Q: The target is an archaeal [Fe-S]-binding protein, with this sequence: MAKRLAILDANRCVGCQLCMLACSERLGFAGLNKSAIRVVSTGGVERGFTIIVCRACSDPPCARACPEDALRIREGGGVILIPDRCNGCGHCVEACDLGAIRLDEETQKPIVCVYCGYCADFCPHGVIALQEVGR

The starting minibinder is: GQHKYRMKKKDIRRMMIMLLKHLKYIAKKEGDKKGYDYYSKLIKEFEERKENPIEKFIKILKKLLDKYKDDDQIKNLIIKQIEILKNQ

In silico complex, binder last:
């Protein structure tokens, strides 16, 4: 049963970025810049926040765009990075319509959600949750 | 229907540790050795203790807020965490 992050109520997000801190820690990094989930202000403090995270597509355009087959399609949706195959070209970044993939500036490999749900454990307002993929 | 969320006590302590690790990383990048040593000491202290004294966390965060008063990104992170702790 494949699971992925669901955004339950974006209006509850206050921009605390705990989800990003948790994701970075889970992935073995400190700070915010290597998090697979991102919280972005939509035009100022009063205008709310946008949460950008992989939706675990059933036919992921990031995998289709990869010339080295470095993004294996995960059973049930989404992708798994095979780092040894990645040449750092960045086509996956451009292919994702959500902007959910960025290249790690140090490795030039994509920062890809691993569908663990750790970020949701630290959301104090119930904005996100790990849920089964619904298609 | 509105749902109110409360963080578990283990998650509150982990929240503090995650912030301190972030500040430790920044201190290293900026050559702030005094800050790096201080955050390292606090991280070790909070990892070894089972108590989560919210009042102590808030006191530490208020001191850090003054230290980072001119860094809007860090200041905002600290303010939001104080707000979360006060609502627990």
């Amino acid at each position: 049963m494949a699971k992925r992050l669901a955004i339950l109520d974006a209006n509850r997000c206050v921009g605390c970025q705990l989800c990003m801190l948790a994701c970075s820690e889970r992935l073995g990094f400190a700070g915010l810049n290597k998090s697979a989930i991102r919280v972005v202000s939509t035009g100022g403090v009063e205008r709310g926040f946008t949460i950008i995270v992989c939706r675990a597509c059933s036919d992921p355009p990031c995998a289709r765009a990869c010339p080295e087959d470095a993004l294996r399609i995960r059973e049930g949706g989404g992708v798994i990075l095979i780092p040894d195959r990645c040449n750092g070209c960045g086509h996956c970044v451009e292919a994702c319509d959500l902007g959910a993939i960025r290249l790690d500036e140090e490795t030039q490999k994509p920062i890809v959600c691993v569908y663990c749900g750790y970020c949701a454990d630290f959301c104090p307002h119930g904005v996100i949750a790990l849920q089964e993929v619904g298609r | 229907g509105q749902h109110k969320y409360r963080m578990k006590k283990k998650d509150i302590r982990r929240m503090m540790i995650m912030l301190l690790k972030h500040l430790k990383y920044i201190a290293k990048k900026e050559g702030d050795k005094k800050g790096y040593d201080y955050y390292s000491k606090l991280i070790k202290e909070f990892e070894e203790r089972k108590e989560n004294p919210i009042e102590k966390f808030i006191k530490i965060l208020k001191k850090l807020l003054d230290k980072y008063k001119d860094d809007d990104q860090i200041k905002n992170l600290i303010i939001k965490q104080i707000e979360i702790l006060k609502n627990q």

A: All structures and outcomes here come from computation, and none has been measured.

Q: Can M15W with Q81Y be regarded as beneficial for engaging the target?

A: No, the pair is predicted to be detrimental. The binder's Met15, in helix 1, and Gln81, in helix 4, both rest against the target's Leu18. Two large rings may crowd that spot, but the variant cannot be placed reliably. The starting sequence remains the working design.

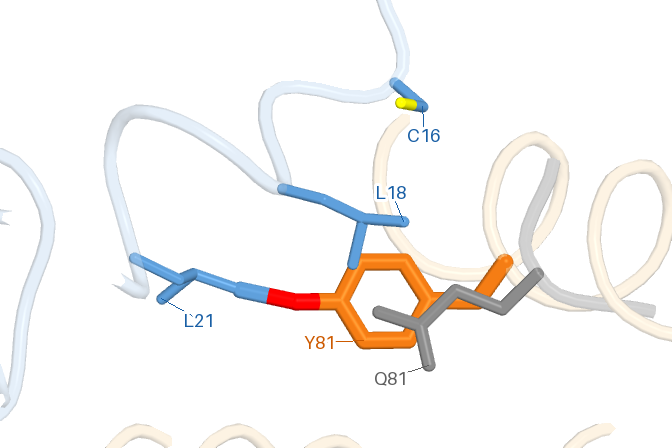
Q81Y near target Cys16, Leu18 and Leu21, with the old side chain gray, the new one orange and target residues blue. Only one of the repeated predictions is pictured each time, with dashes for its possible hydrogen bonds; a bond that most other predictions lack is treated as absent in the text.

Q: What happens to binding when the binder carries R14W and H22T?

A: It is predicted to deteriorate, so both are dropped. In helix 1, Arg14 forms a salt bridge with target Glu25 and touches Phe122, while His22 meets target Leu21, Gly31 and Leu32. The new binding position is uncertain, but tryptophan cannot supply the charge, and threonine has less reach.

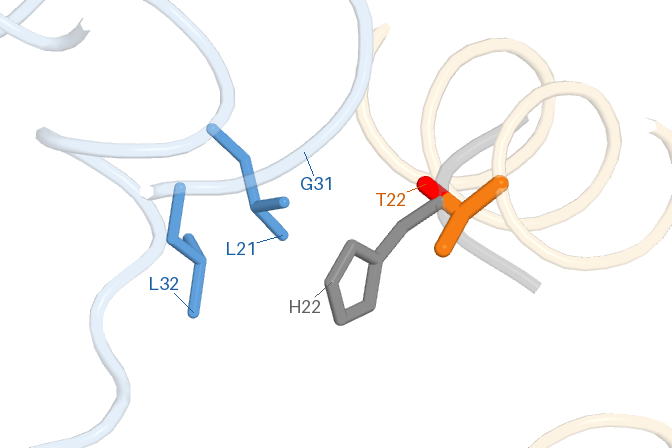
H22T overlaid on the earlier pose, with target Leu21, Gly31 and Leu32.

Q: Evaluate M15F with L77A: better binder, worse binder, or equivalent?

A: A worse binder, by prediction, and it is set aside. Met15 lies against target Leu18, and Leu77 in helix 4 grazes target Cys16 and Gln17. No dependable complex emerges. A rigid ring may again fit less well than flexible methionine, though trimming Leu77 could also matter.

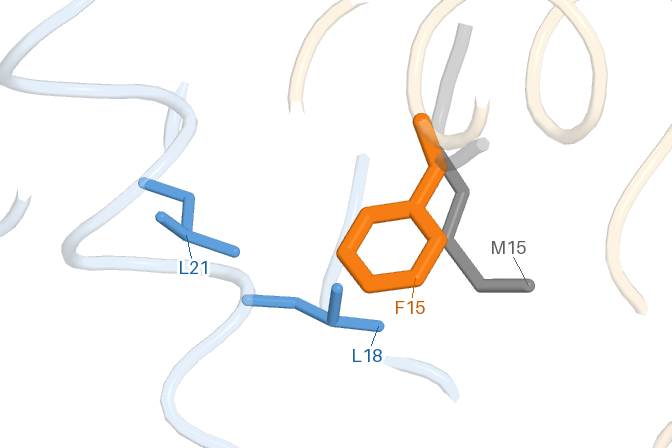
M15F overlaid on the earlier pose, with target Leu18 and Leu21.

Q: What is your best estimate: do D11N and Q81N strengthen, weaken or preserve binding?

A: They strengthen it greatly, by this estimate, and both enter the working design. Asn11 in helix 1 keeps the aspartate's contact with target Phe122 and adds a hydrogen bond to the backbone of Asp121. The amide can donate such a bond, and it removes a negative charge beside an acidic residue. Asn81 only brushes target Cys16 and Leu18, where glutamine rested on Leu18. Neither mutation's share is isolated.

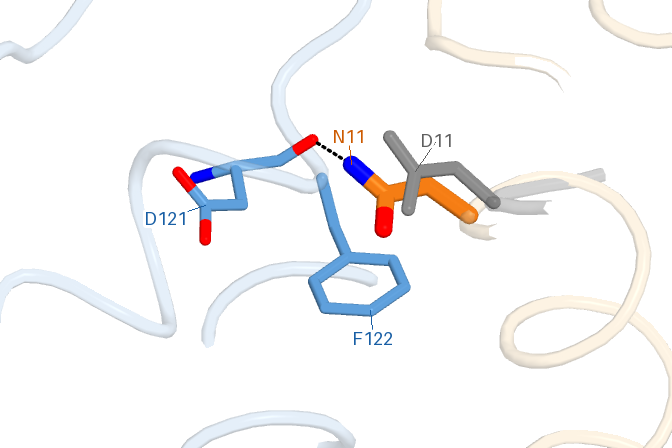
D11N beside target Asp121 and Phe122.

Q: Is the variant with M7T and N81D an improvement over the working design?

A: No, it is predicted to be a large step backward. Met7, in a binder loop, now leans on target Phe122, and threonine may be too short to do so. Aspartate at 81 would bring a charge near target Cys16 and the nonpolar Leu18. Without a trustworthy structure, both explanations are tentative.

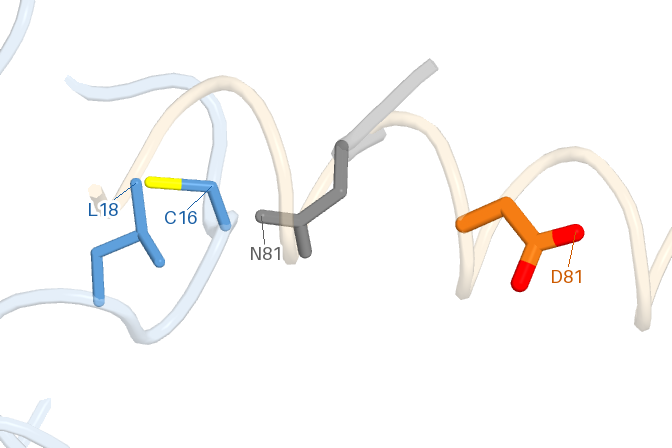
N81D overlaid on the earlier pose, with target Cys16 and Leu18.

Q: Can I26V with I78L be regarded as beneficial?

A: Yes, it is predicted to be beneficial, and both are kept. Neither position, in helices 1 and 4 respectively, touches the target consistently before or after. Elsewhere, the binder's Leu19 gains contact with target Leu21, while Asn81 settles against target Leu18 and hydrogen-bonds to the Cys16 backbone. The mutations may subtly adjust how the helices sit.

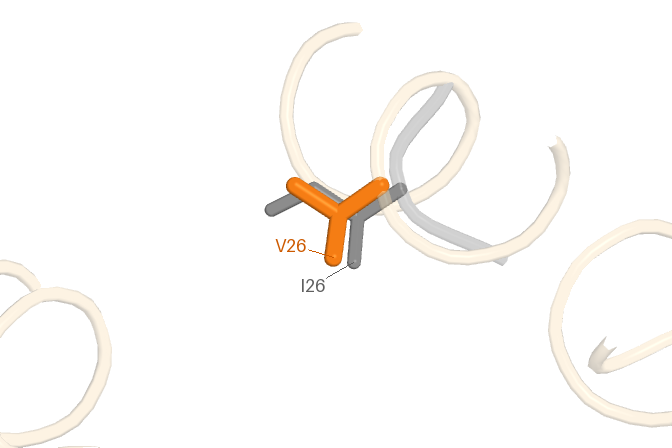
I26V, with no target residue near enough to be drawn.

Q: What happens to binding with Y5F and M18H?

A: The modelled binding deteriorates, and neither is kept. Loop residue 5 loses its hydroxyl and its hydrogen bond to target Arg12, and shifts from target His125 and Gly126 to Pro124 and His125. Met18 in helix 1 spans target Leu21, Ala22, Glu25 and Phe122; histidine gives up Leu21 but hydrogen-bonds to Tyr118. The binder's Asn81 also loses its contacts. The new bond and a few added contacts elsewhere apparently do not compensate.

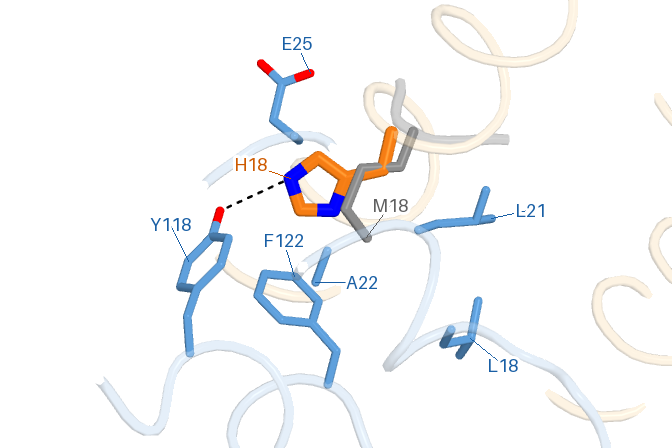
M18H among target Leu21, Ala22, Glu25, Tyr118 and Phe122.

Q: Evaluate R14N with K80R: better, worse, or equivalent?

A: Worse, as predicted, so the working design stands. Asn14 still touches target Phe122 but loses the Glu25 salt bridge. In helix 4, Arg80 trades lysine's hydrogen bond to the target's Val14 backbone for one to the Gly15 backbone, keeps Cys16 and reaches Phe49. The lost charge pair is a plausible cause, though it is not isolated.

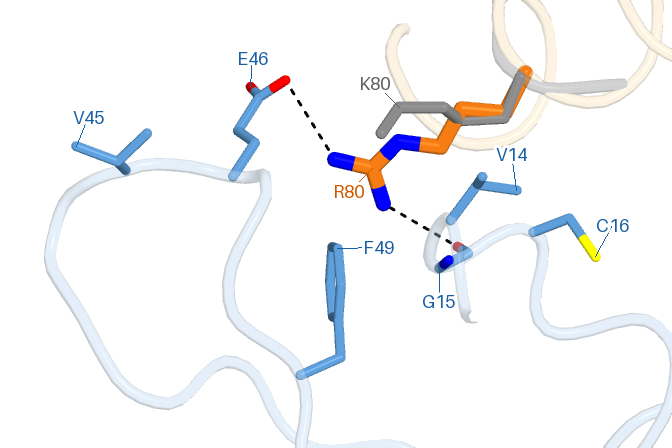
K80R near target Val14, Gly15, Cys16 and Phe49.

Q: Would you estimate that H22Y strengthens, weakens or preserves binding?

A: It strengthens it, by this estimate, and is carried forward. Tyr22 keeps histidine's contacts with target Leu21 and Leu32 but leaves Gly31. The larger ring plausibly suits those leucines better. The binder's Tyr25 gains target Phe29 and Ala30, and its Leu19 moves from target Leu21 to Leu18. The gain comes despite Lys21 losing a salt bridge to target Glu25 and Lys80 losing its backbone hydrogen bond.

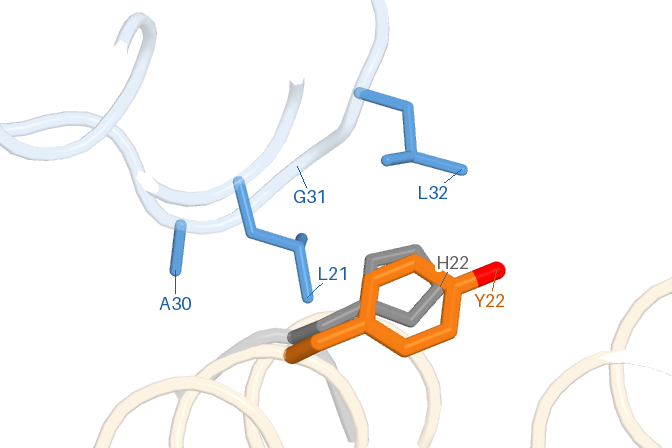
H22Y beside target Leu21, Ala30, Gly31 and Leu32.

Q: Is the K4H variant an improvement over the working design?

A: No, its predicted binding is on par. Neither lysine nor histidine at this loop position makes lasting contact with the target, which fits the lack of effect. Lys4 stays.

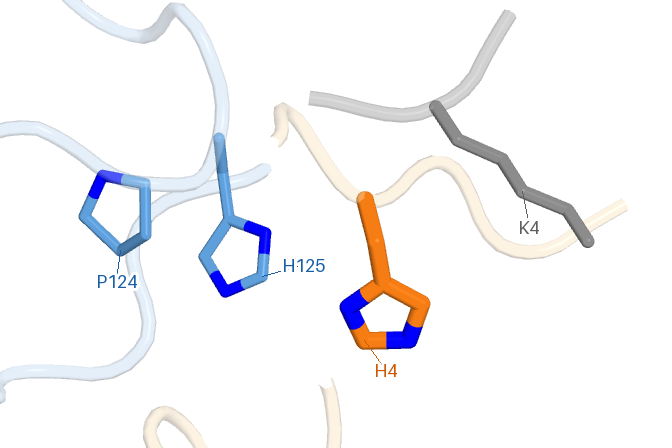
K4H, with the old binder overlaid on the new pose, near target Pro124 and His125.

Q: Can R14F with L77Y be regarded as beneficial?

A: No, it is predicted to be strongly detrimental and is discarded. Phenylalanine cannot replace Arg14's salt bridge to target Glu25, and tyrosine adds bulk where Leu77 meets target Gln17. The variant's placement is too uncertain to show what either ring does.

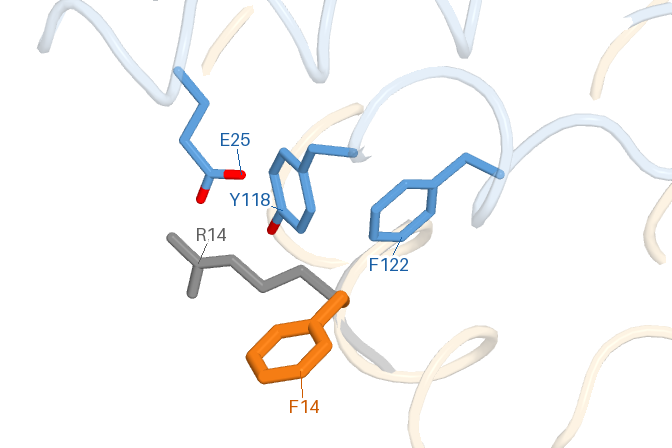
R14F overlaid on the earlier pose, with target Glu25, Tyr118 and Phe122.

Q: What happens to binding with M18G and Y22L?

A: It is expected to deteriorate sharply, so neither is adopted. Glycine removes the side chain covering target Leu21, Ala22, Glu25 and Phe122, and tends to destabilize helices. Leucine replaces the ring lying against target Leu21 and Leu32. This probably hollows out the interface, although no reliable arrangement is found.

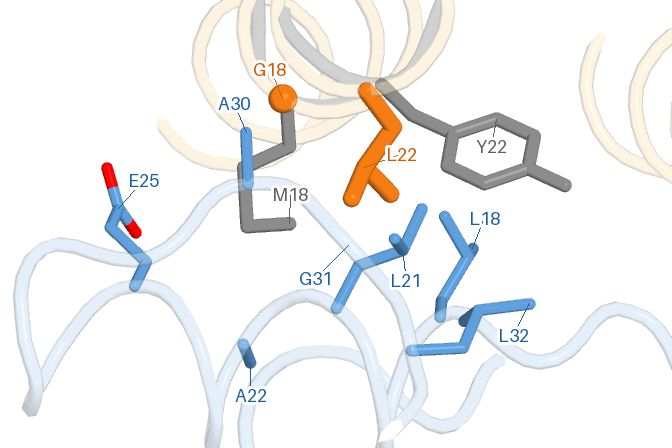
Y22L and M18G overlaid on the earlier pose, with target Leu21, Ala22, Glu25 and Leu32.

Q: Evaluate N11R with L19Y: better, worse, or equivalent?

A: Much worse, by prediction, and both are dropped. Arg11 retains the hydrogen bond to the target's Asp121 backbone and the contact with Phe122. In helix 1, Leu19 sat against target Leu18, whereas tyrosine only skims Leu21. That lost nonpolar contact may contribute, but the contacts hardly explain so large a fall.

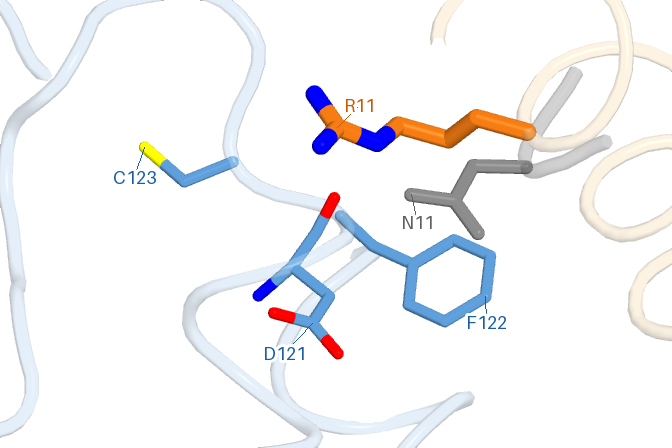
N11R beside target Asp121, Phe122 and Cys123.

Q: What is your estimate for R14Q with L77Y: do they strengthen, weaken or preserve binding?

A: They weaken it greatly, by this estimate, leaving the working design unchanged. Gln14 still touches target Phe122, but its link to Glu25 is now a hydrogen bond instead of a salt bridge. Tyr77 moves from target Gln17 to Cys16 and Leu21, and Asn81 loses its bond to the Cys16 backbone, perhaps displaced by the ring. The binder's Lys21 regains its salt bridge to Glu25 without rescuing the variant.

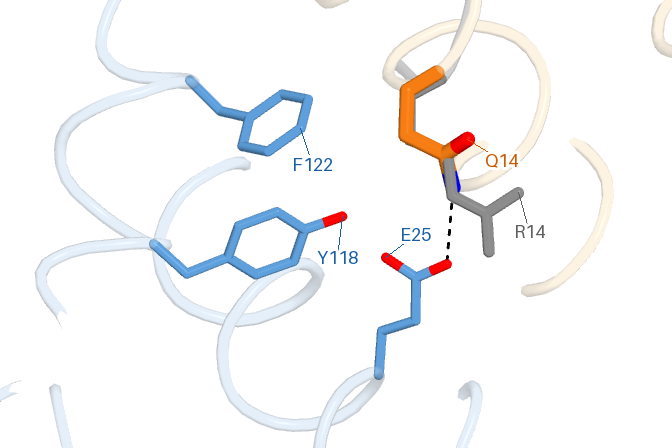
R14Q near target Glu25, Tyr118 and Phe122.

Q: Is the variant with R14V and L77N an improvement?

A: No, the prediction is a large step backward. Valine is short and uncharged, so it cannot pair with target Glu25, and asparagine makes the contact at target Gln17 more polar. The binder cannot be positioned with confidence, so either could be responsible.

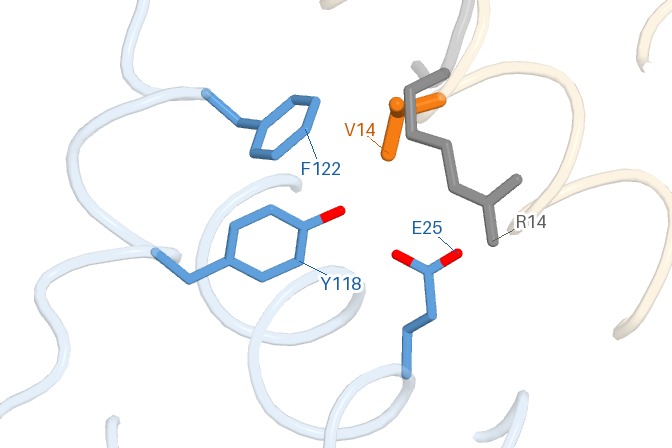
R14V overlaid on the earlier pose, with target Glu25, Tyr118 and Phe122.

Q: Can Y22H with N81Q be regarded as beneficial?

A: No, restoring these starting residues is predicted to be strongly detrimental. His22 touches target Leu21, Gly31 and Leu32, and Gln81 keeps both the Cys16 backbone bond and the Leu18 contact. The binder regains its Lys21 salt bridge and Lys80 hydrogen bond, but Leu19 loses target Leu18 and Tyr25 loses target Phe29. This largely reverses the shifts seen with H22Y, suggesting that those nonpolar contacts matter more.

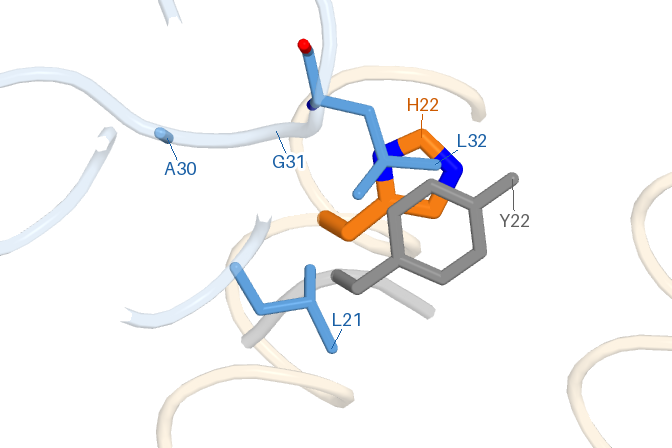
Y22H beside target Leu21, Ala30, Gly31 and Leu32.

Q: Which design is best overall?

A: The working design with D11N, H22Y, I26V, I78L and Q81N. It is predicted to bind far better than the start, with a confidently modelled interface. Its sequence is: GQHKYRMKKKNIRRMMIMLLKYLKYVAKKEGDKKGYDYYSKLIKEFEERKENPIEKFIKILKKLLDKYKDDDQIKNLLIKNIEILKNQ

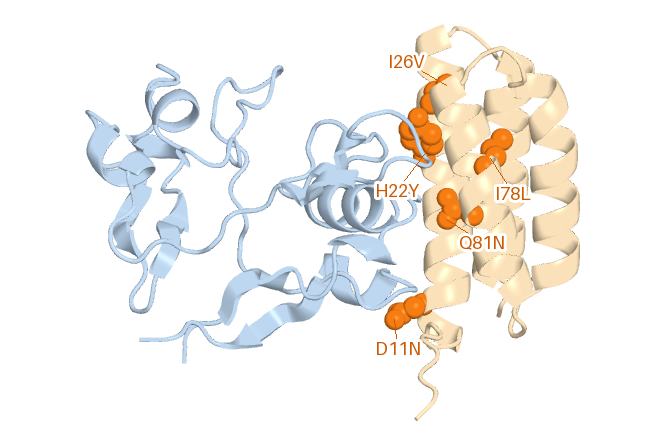
The final complex, with the target pale blue, the binder pale orange and the changed side chains as orange spheres.

Q: What does this target want from a binder?

A: The predictions favor a nonpolar face on helix 1: Met15 and Leu19 against target Leu18, Met18 across target Leu21, Ala22 and Phe122, and tyrosines at 22 and 25 along the target's loop from Phe29 to Leu32. Tyr22 is the only gain shown by a single mutation.

Around that face, they favor Arg14 paired with target Glu25, and small neutral amides at 11 and 81 bonding to the backbones of target Asp121 and Cys16. The binder's Tyr5 and Met7 cover the target's Phe122 to Gly126 region, while Leu77, Lys80 and Ile84 flank target Cys16 and Gln17.

They argue against removing the positive charge at 14, placing aromatic rings at 15, 19 or 77, shrinking 7, 18 or 77, and putting acids at 11 or 81. Each of those warnings rests on paired mutations, so the role of any one position remains an inference.